Biochemist: The target is a DUF4433 domain-containing protein: MRIKLYHFTSRHHIRGCIKEGLKFGHIPVSIDPPKIIPGYQWLTKNKSFEQEWEKYSSLKYRRNYYQITIIIPKKYQKNLYKWLFFCKNTTNPEIINASKTLNMFGDPHKWYIYRGIVSPDWFVKVNINPEYTKSGRGLRIW

The starting minibinder is: MSLFQELLSLLRAGKKDEIIELVEDVMKEEGLEGSSELKSALKVFKSGSDEEVKKAIKRFISYLIVAINEKKIKQ

Structural biologist: All structures and binding outcomes here are predicted, not measured.

Biochemist: Briefly, what do the binder mutations F4L, R59F and E70D do to binding?

Structural biologist: They impair it severely, in the prediction. L4 keeps the contacts of F4, F59 rests on target I18, and D70 forms salt bridges to target R11 and R15, where E70 reached only R11. These contacts don't explain the loss. The starting design remains the incumbent, our best so far.

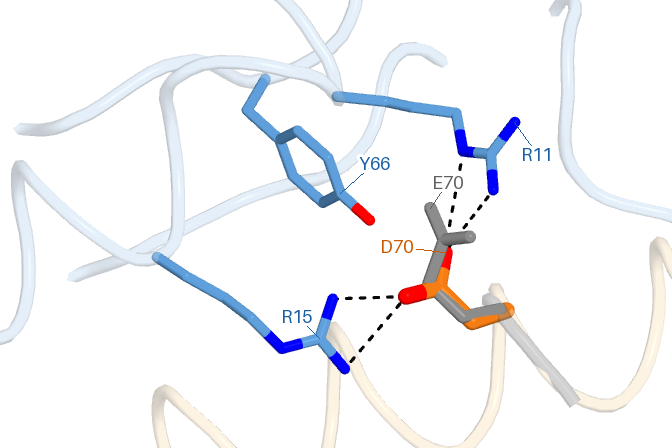
E70D beside target R11 and R15, with the old side chain gray, the new one orange and target residues blue. These views use one predicted model apiece and draw its polar contacts as dashes; the discussion ignores those that don't recur across predictions.

Biochemist: True or false: L8R, I65T and E70D would favor binding over the incumbent.

Structural biologist: False; predicted binding is about the same, so the incumbent stays. T65 trades packing against target I141 and W142 for contact with I128 and a hydrogen bond to W142, perhaps an even exchange. D70 again pairs with both arginines, and position 8 makes no steady contact.

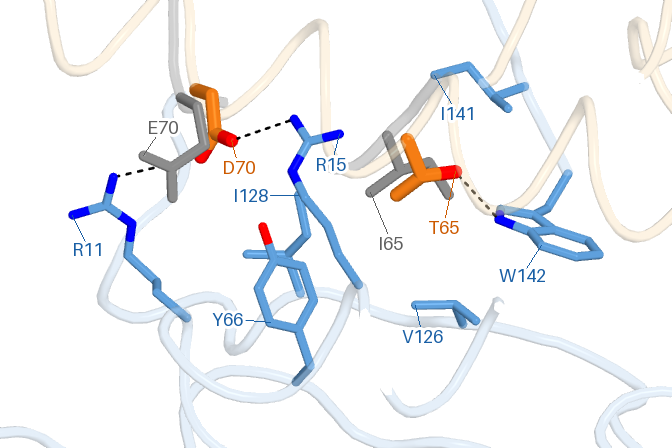
I65T and E70D with target R11, R15, I128, I141 and W142.

Biochemist: Are L64V, I65L and K72P harmful or helpful?

Structural biologist: Very harmful, the prediction suggests. L65 shifts from target W142 toward V126 and N127, while binder N69 loses its hydrogen bonds to target Y65 and Y66. Proline may distort that end of the binder's fourth helix.

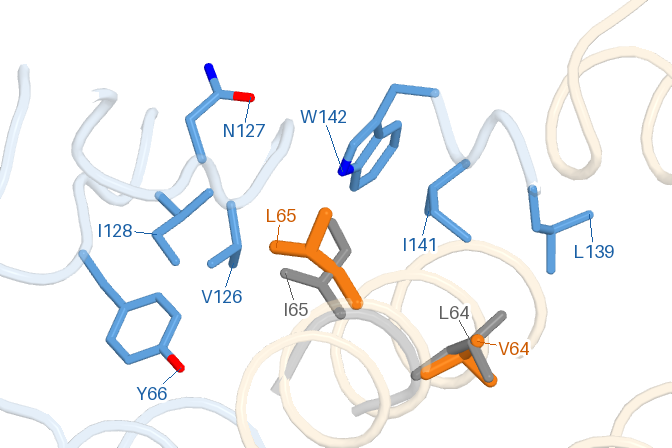
I65L and L64V near target V126, N127, L139 and I141.

Biochemist: Does the S2G, L3F, E70F variant show enhanced affinity?

Structural biologist: No, expected affinity is greatly diminished, and no reliable binding position emerges. Binder S2 and L3 previously held the target's tail around R140, and phenylalanine cannot replace the salt bridge to target R11. Either site could matter.

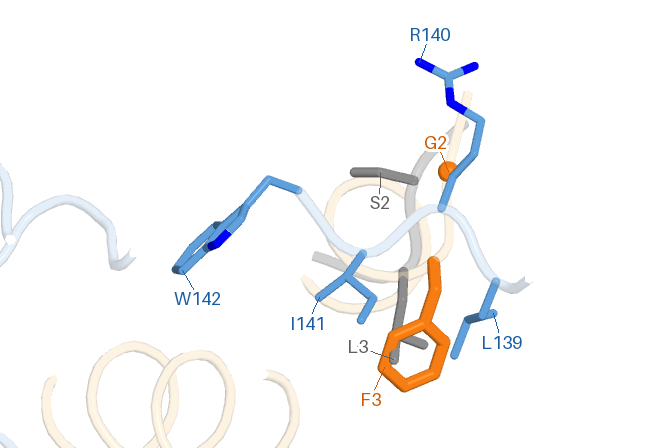
L3F and S2G laid onto the incumbent's pose, beside target R140, I141 and W142.

Biochemist: Could E37R, E70D and I73Q cost the binder some grip?

Structural biologist: Yes, the modelled grip loosens. In the binder's third helix, R37 replaces a salt bridge to target R15 with two neighboring positive charges. That repulsion may outweigh the new hydrogen bond from Q73 to target Y65.

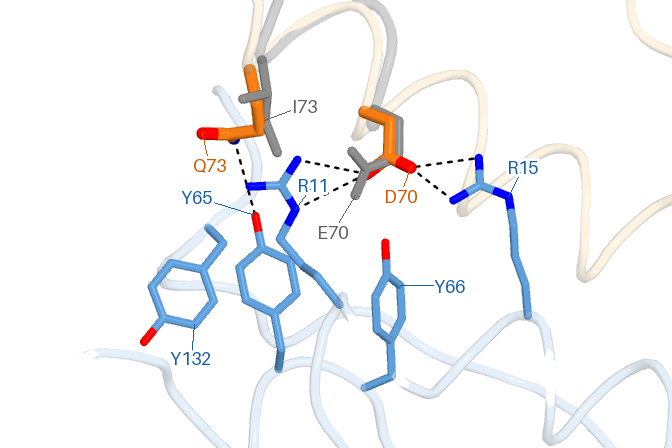
E70D and I73Q with target R11, R15 and Y65.

Biochemist: Do K58H, E70H and I73F compromise binding?

Structural biologist: Yes, badly, by prediction, and the variant's placement is uncertain. Binder K58 only grazed the target, but E70 and I73 both engaged target R11. A mostly neutral histidine is probably a poor substitute for the acid.

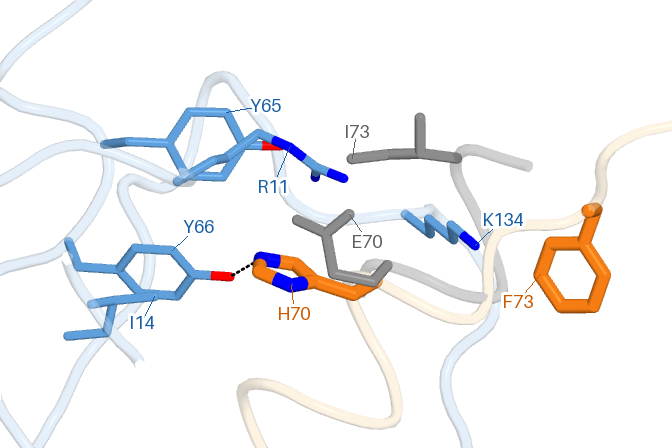
E70H and I73F near target R11, Y65 and Y66.

Biochemist: In brief, how do I61M, I65F and V66N affect binding?

Structural biologist: Computed binding drops sharply, with no dependable pose. The isoleucines lay against target I141 and W142, and V66 against target I14, R15 and Y66. Extra bulk or a polar amide may disrupt this largely hydrophobic fit.

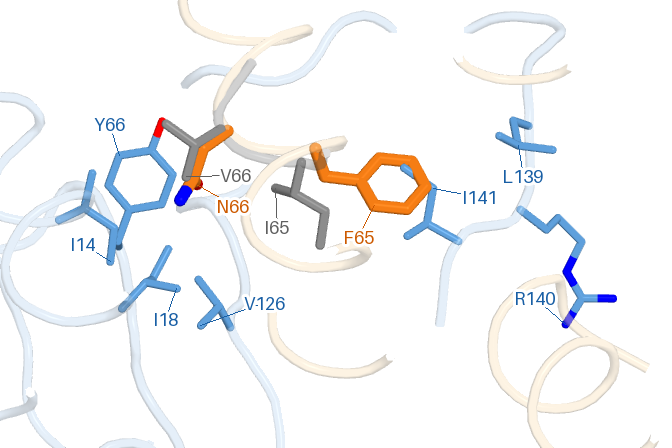
I65F and V66N overlaid on the incumbent's pose, with target I14, Y66, V126 and I141.

Biochemist: True or false: L3E, I61L and I73T would favor binding.

Structural biologist: False; they are predicted to disfavor it strongly. Binder L3 made a backbone hydrogen bond to target R140, while I61 and I73 supplied packing. Losing hydrophobic side chains at 3 and 73 might hurt, but without a trustworthy pose the cause stays open.

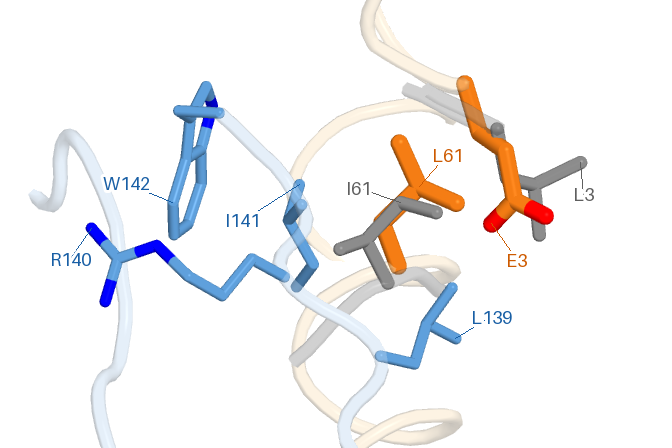
L3E and I61L beside target R140, I141 and W142.

Biochemist: Is the combination of F4G, K58E and S62A harmful or helpful?

Structural biologist: Very harmful, as modelled. G4 keeps the backbone bond to target I141 but has no ring to lay against W142, and binder S2 loses its hydrogen bond to that tryptophan. A62 retains its contacts and position 58 stays peripheral, so I suspect the glycine.

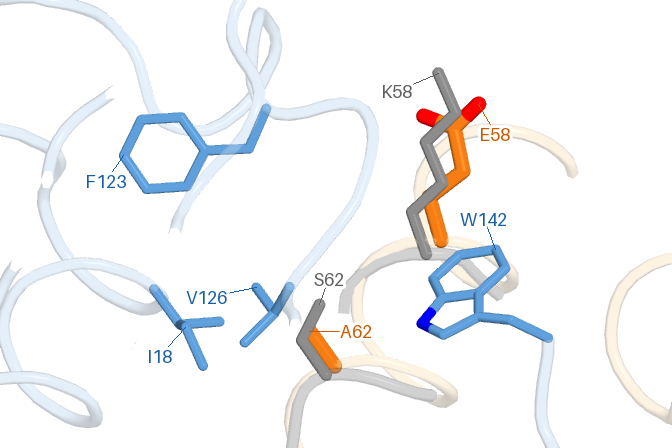
S62A and K58E with target I18, F123, V126 and W142.

Biochemist: Does the A41S, I61L, N69H variant have higher affinity than the incumbent?

Structural biologist: Yes, predicted affinity is greatly enhanced, making it the new incumbent. H69 gives up a hydrogen bond to target Y66, keeps one to Y65, and nestles against Y65 and Y132 as well as I128. A polar ring plausibly suits that aromatic corner. L61 still meets target I141 and W142, S41 makes no steady contact, and binder R59 gains a salt bridge to target D121. No single mutation can take the credit.

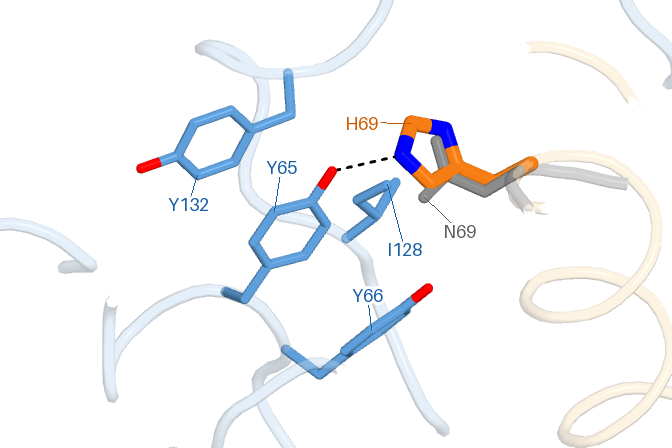
N69H among target Y65, Y66, I128 and Y132.

Biochemist: Could E30R, K55F and E70L weaken this incumbent's grip?

Structural biologist: Yes, the predicted grip loosens greatly. R30 settles against target L139 and F55 still touches target D121, but L70 meets target R11 without a salt bridge. Packing seems a poor replacement for charge pairing.

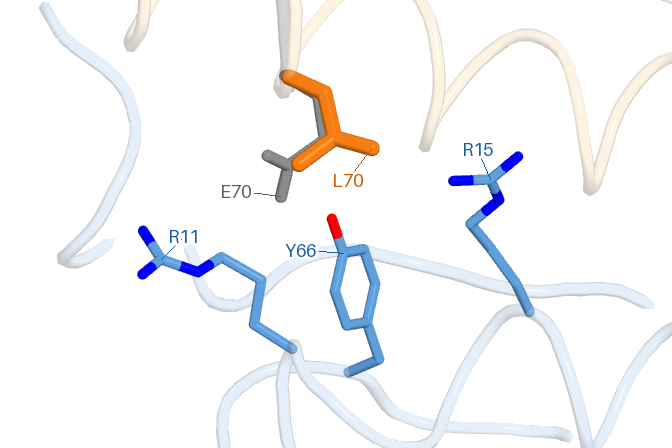
E70L beside target R11, R15 and Y66.

Biochemist: Do S2T, E21K and S62A compromise binding?

Structural biologist: No, they are a predicted improvement, and all three are carried forward. T2 stays against target R140 and W142, though without serine's hydrogen bond, and position 21 has no steady target contact. A62 keeps target I18 and V126 as neighbors; shedding a hydroxyl may suit that nonpolar patch.

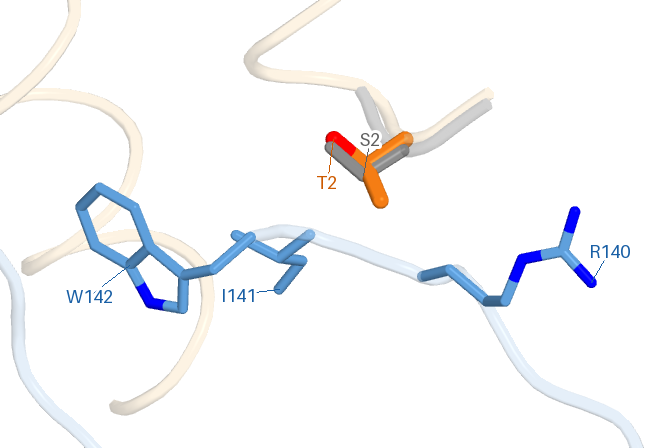
S2T with target R140, I141 and W142.

Biochemist: Briefly, what about F4M, V26L and R59L?

Structural biologist: They impair modelled binding. M4 preserves the old contacts and L26 leans on target L139, but L59 loses the salt bridge to target D121 and the packing against P120, and only brushes I18. That loss is a plausible cause.

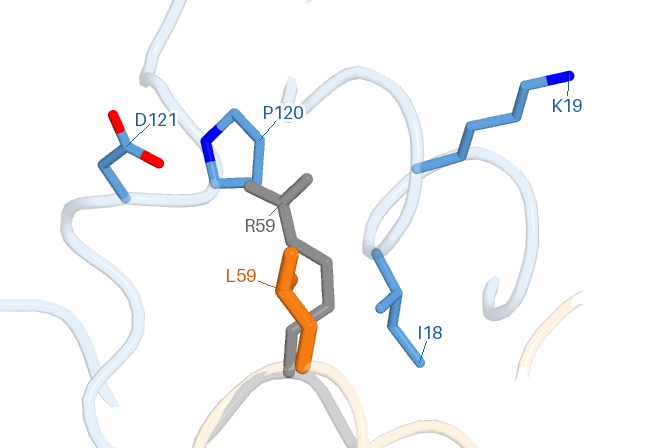
R59L near target I18, P120 and D121.

Biochemist: True or false: A62D, I65L and E70L would favor binding.

Structural biologist: False; expected binding is far weaker, with no convincing docked arrangement. Aspartate would bring charge to target I18 and V126, where alanine sat, and L70 cannot pair with target R11. Both could hurt, as could reshaping binder position 65.

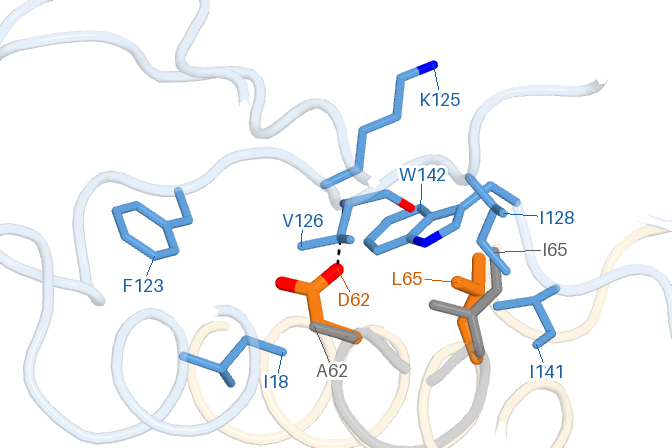
I65L and A62D with target I18, V126, I128 and I141.

Biochemist: Do F4W, E70M and I73M harm or help?

Structural biologist: They do great harm, in the prediction. W4 and M73 keep their predecessors' partners, whereas M70 lets go of target R11, again suggesting that the acid matters.

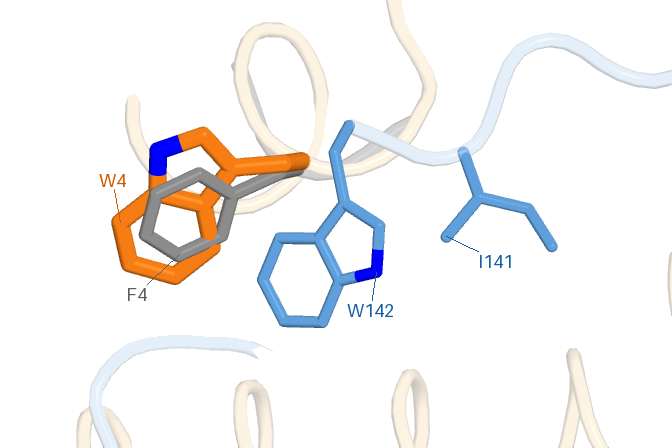
F4W beside target I141 and W142.

Biochemist: Does the E30V, K58F, I65H variant show enhanced affinity?

Structural biologist: No, computed affinity is diminished. F58 settles onto target V124 and H65 adds hydrogen bonds to target V126 and W142, but binder F4 loses its packing against that tryptophan. The new bonds may not repay this loss and the burial of a polar ring.

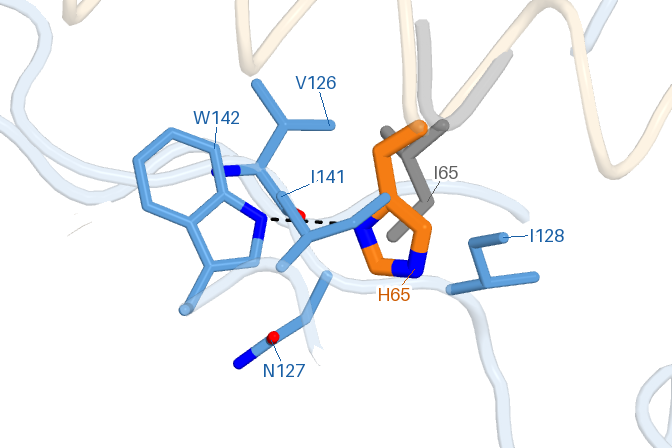
I65H among target V126, I128, I141 and W142.

Biochemist: Could T2M, E30V and E70W cost some grip?

Structural biologist: Yes, the modelled grip loosens considerably. M2 keeps threonine's contacts and V30 rests on target L139, but W70 lies against target R11 with no salt bridge, a likely cost. Binder Y63 also loses its hydrogen bond to the backbone of target K19.

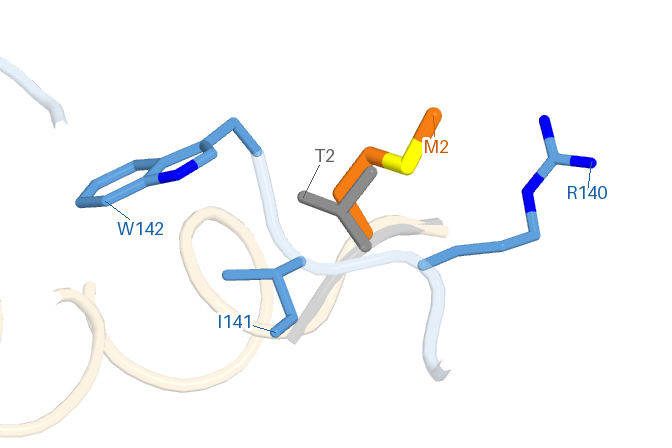
T2M beside target R140, I141 and W142.

Biochemist: Which design is best overall?

Structural biologist: The one carrying S2T, E21K, A41S, I61L, S62A and N69H, predicted to bind far better than the start: MTLFQELLSLLRAGKKDEIIKLVEDVMKEEGLEGSSELKSSLKVFKSGSDEEVKKAIKRFLAYLIVAIHEKKIKQ

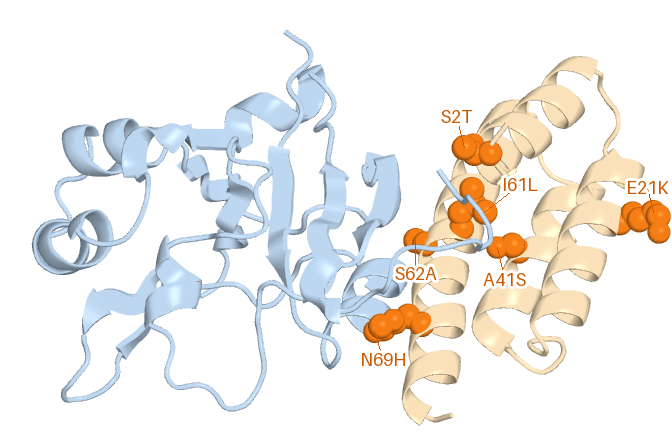
The final complex, with the target pale blue, the binder pale orange and side chains that differ from the start as orange spheres.

Biochemist: What does this target want from a binder?

Structural biologist: Mutations come in groups here, so individual preferences are inferences. The predictions favor a fourth helix with a largely nonpolar face: L61, L64 and I65 around target I141, a small A62 against target I18 and V126, and V66 against target I14. Binder Y63 bonds to the backbone of target K19, and H69 fits beside target Y65 and Y132. Binder residues 2 to 4 hold the target's tail through backbone bonds and packing, with phenylalanine favored at 4.

Around that core, they favor complementary charges: E70 for target R11, E37 for target R15, and K55 and R59 for target D121. Every variant lacking an acid at 70 fares far worse. The predictions also argue against arginine at 37, charge at 62, large rings at 65, glycine at 4 and proline in the binding helix.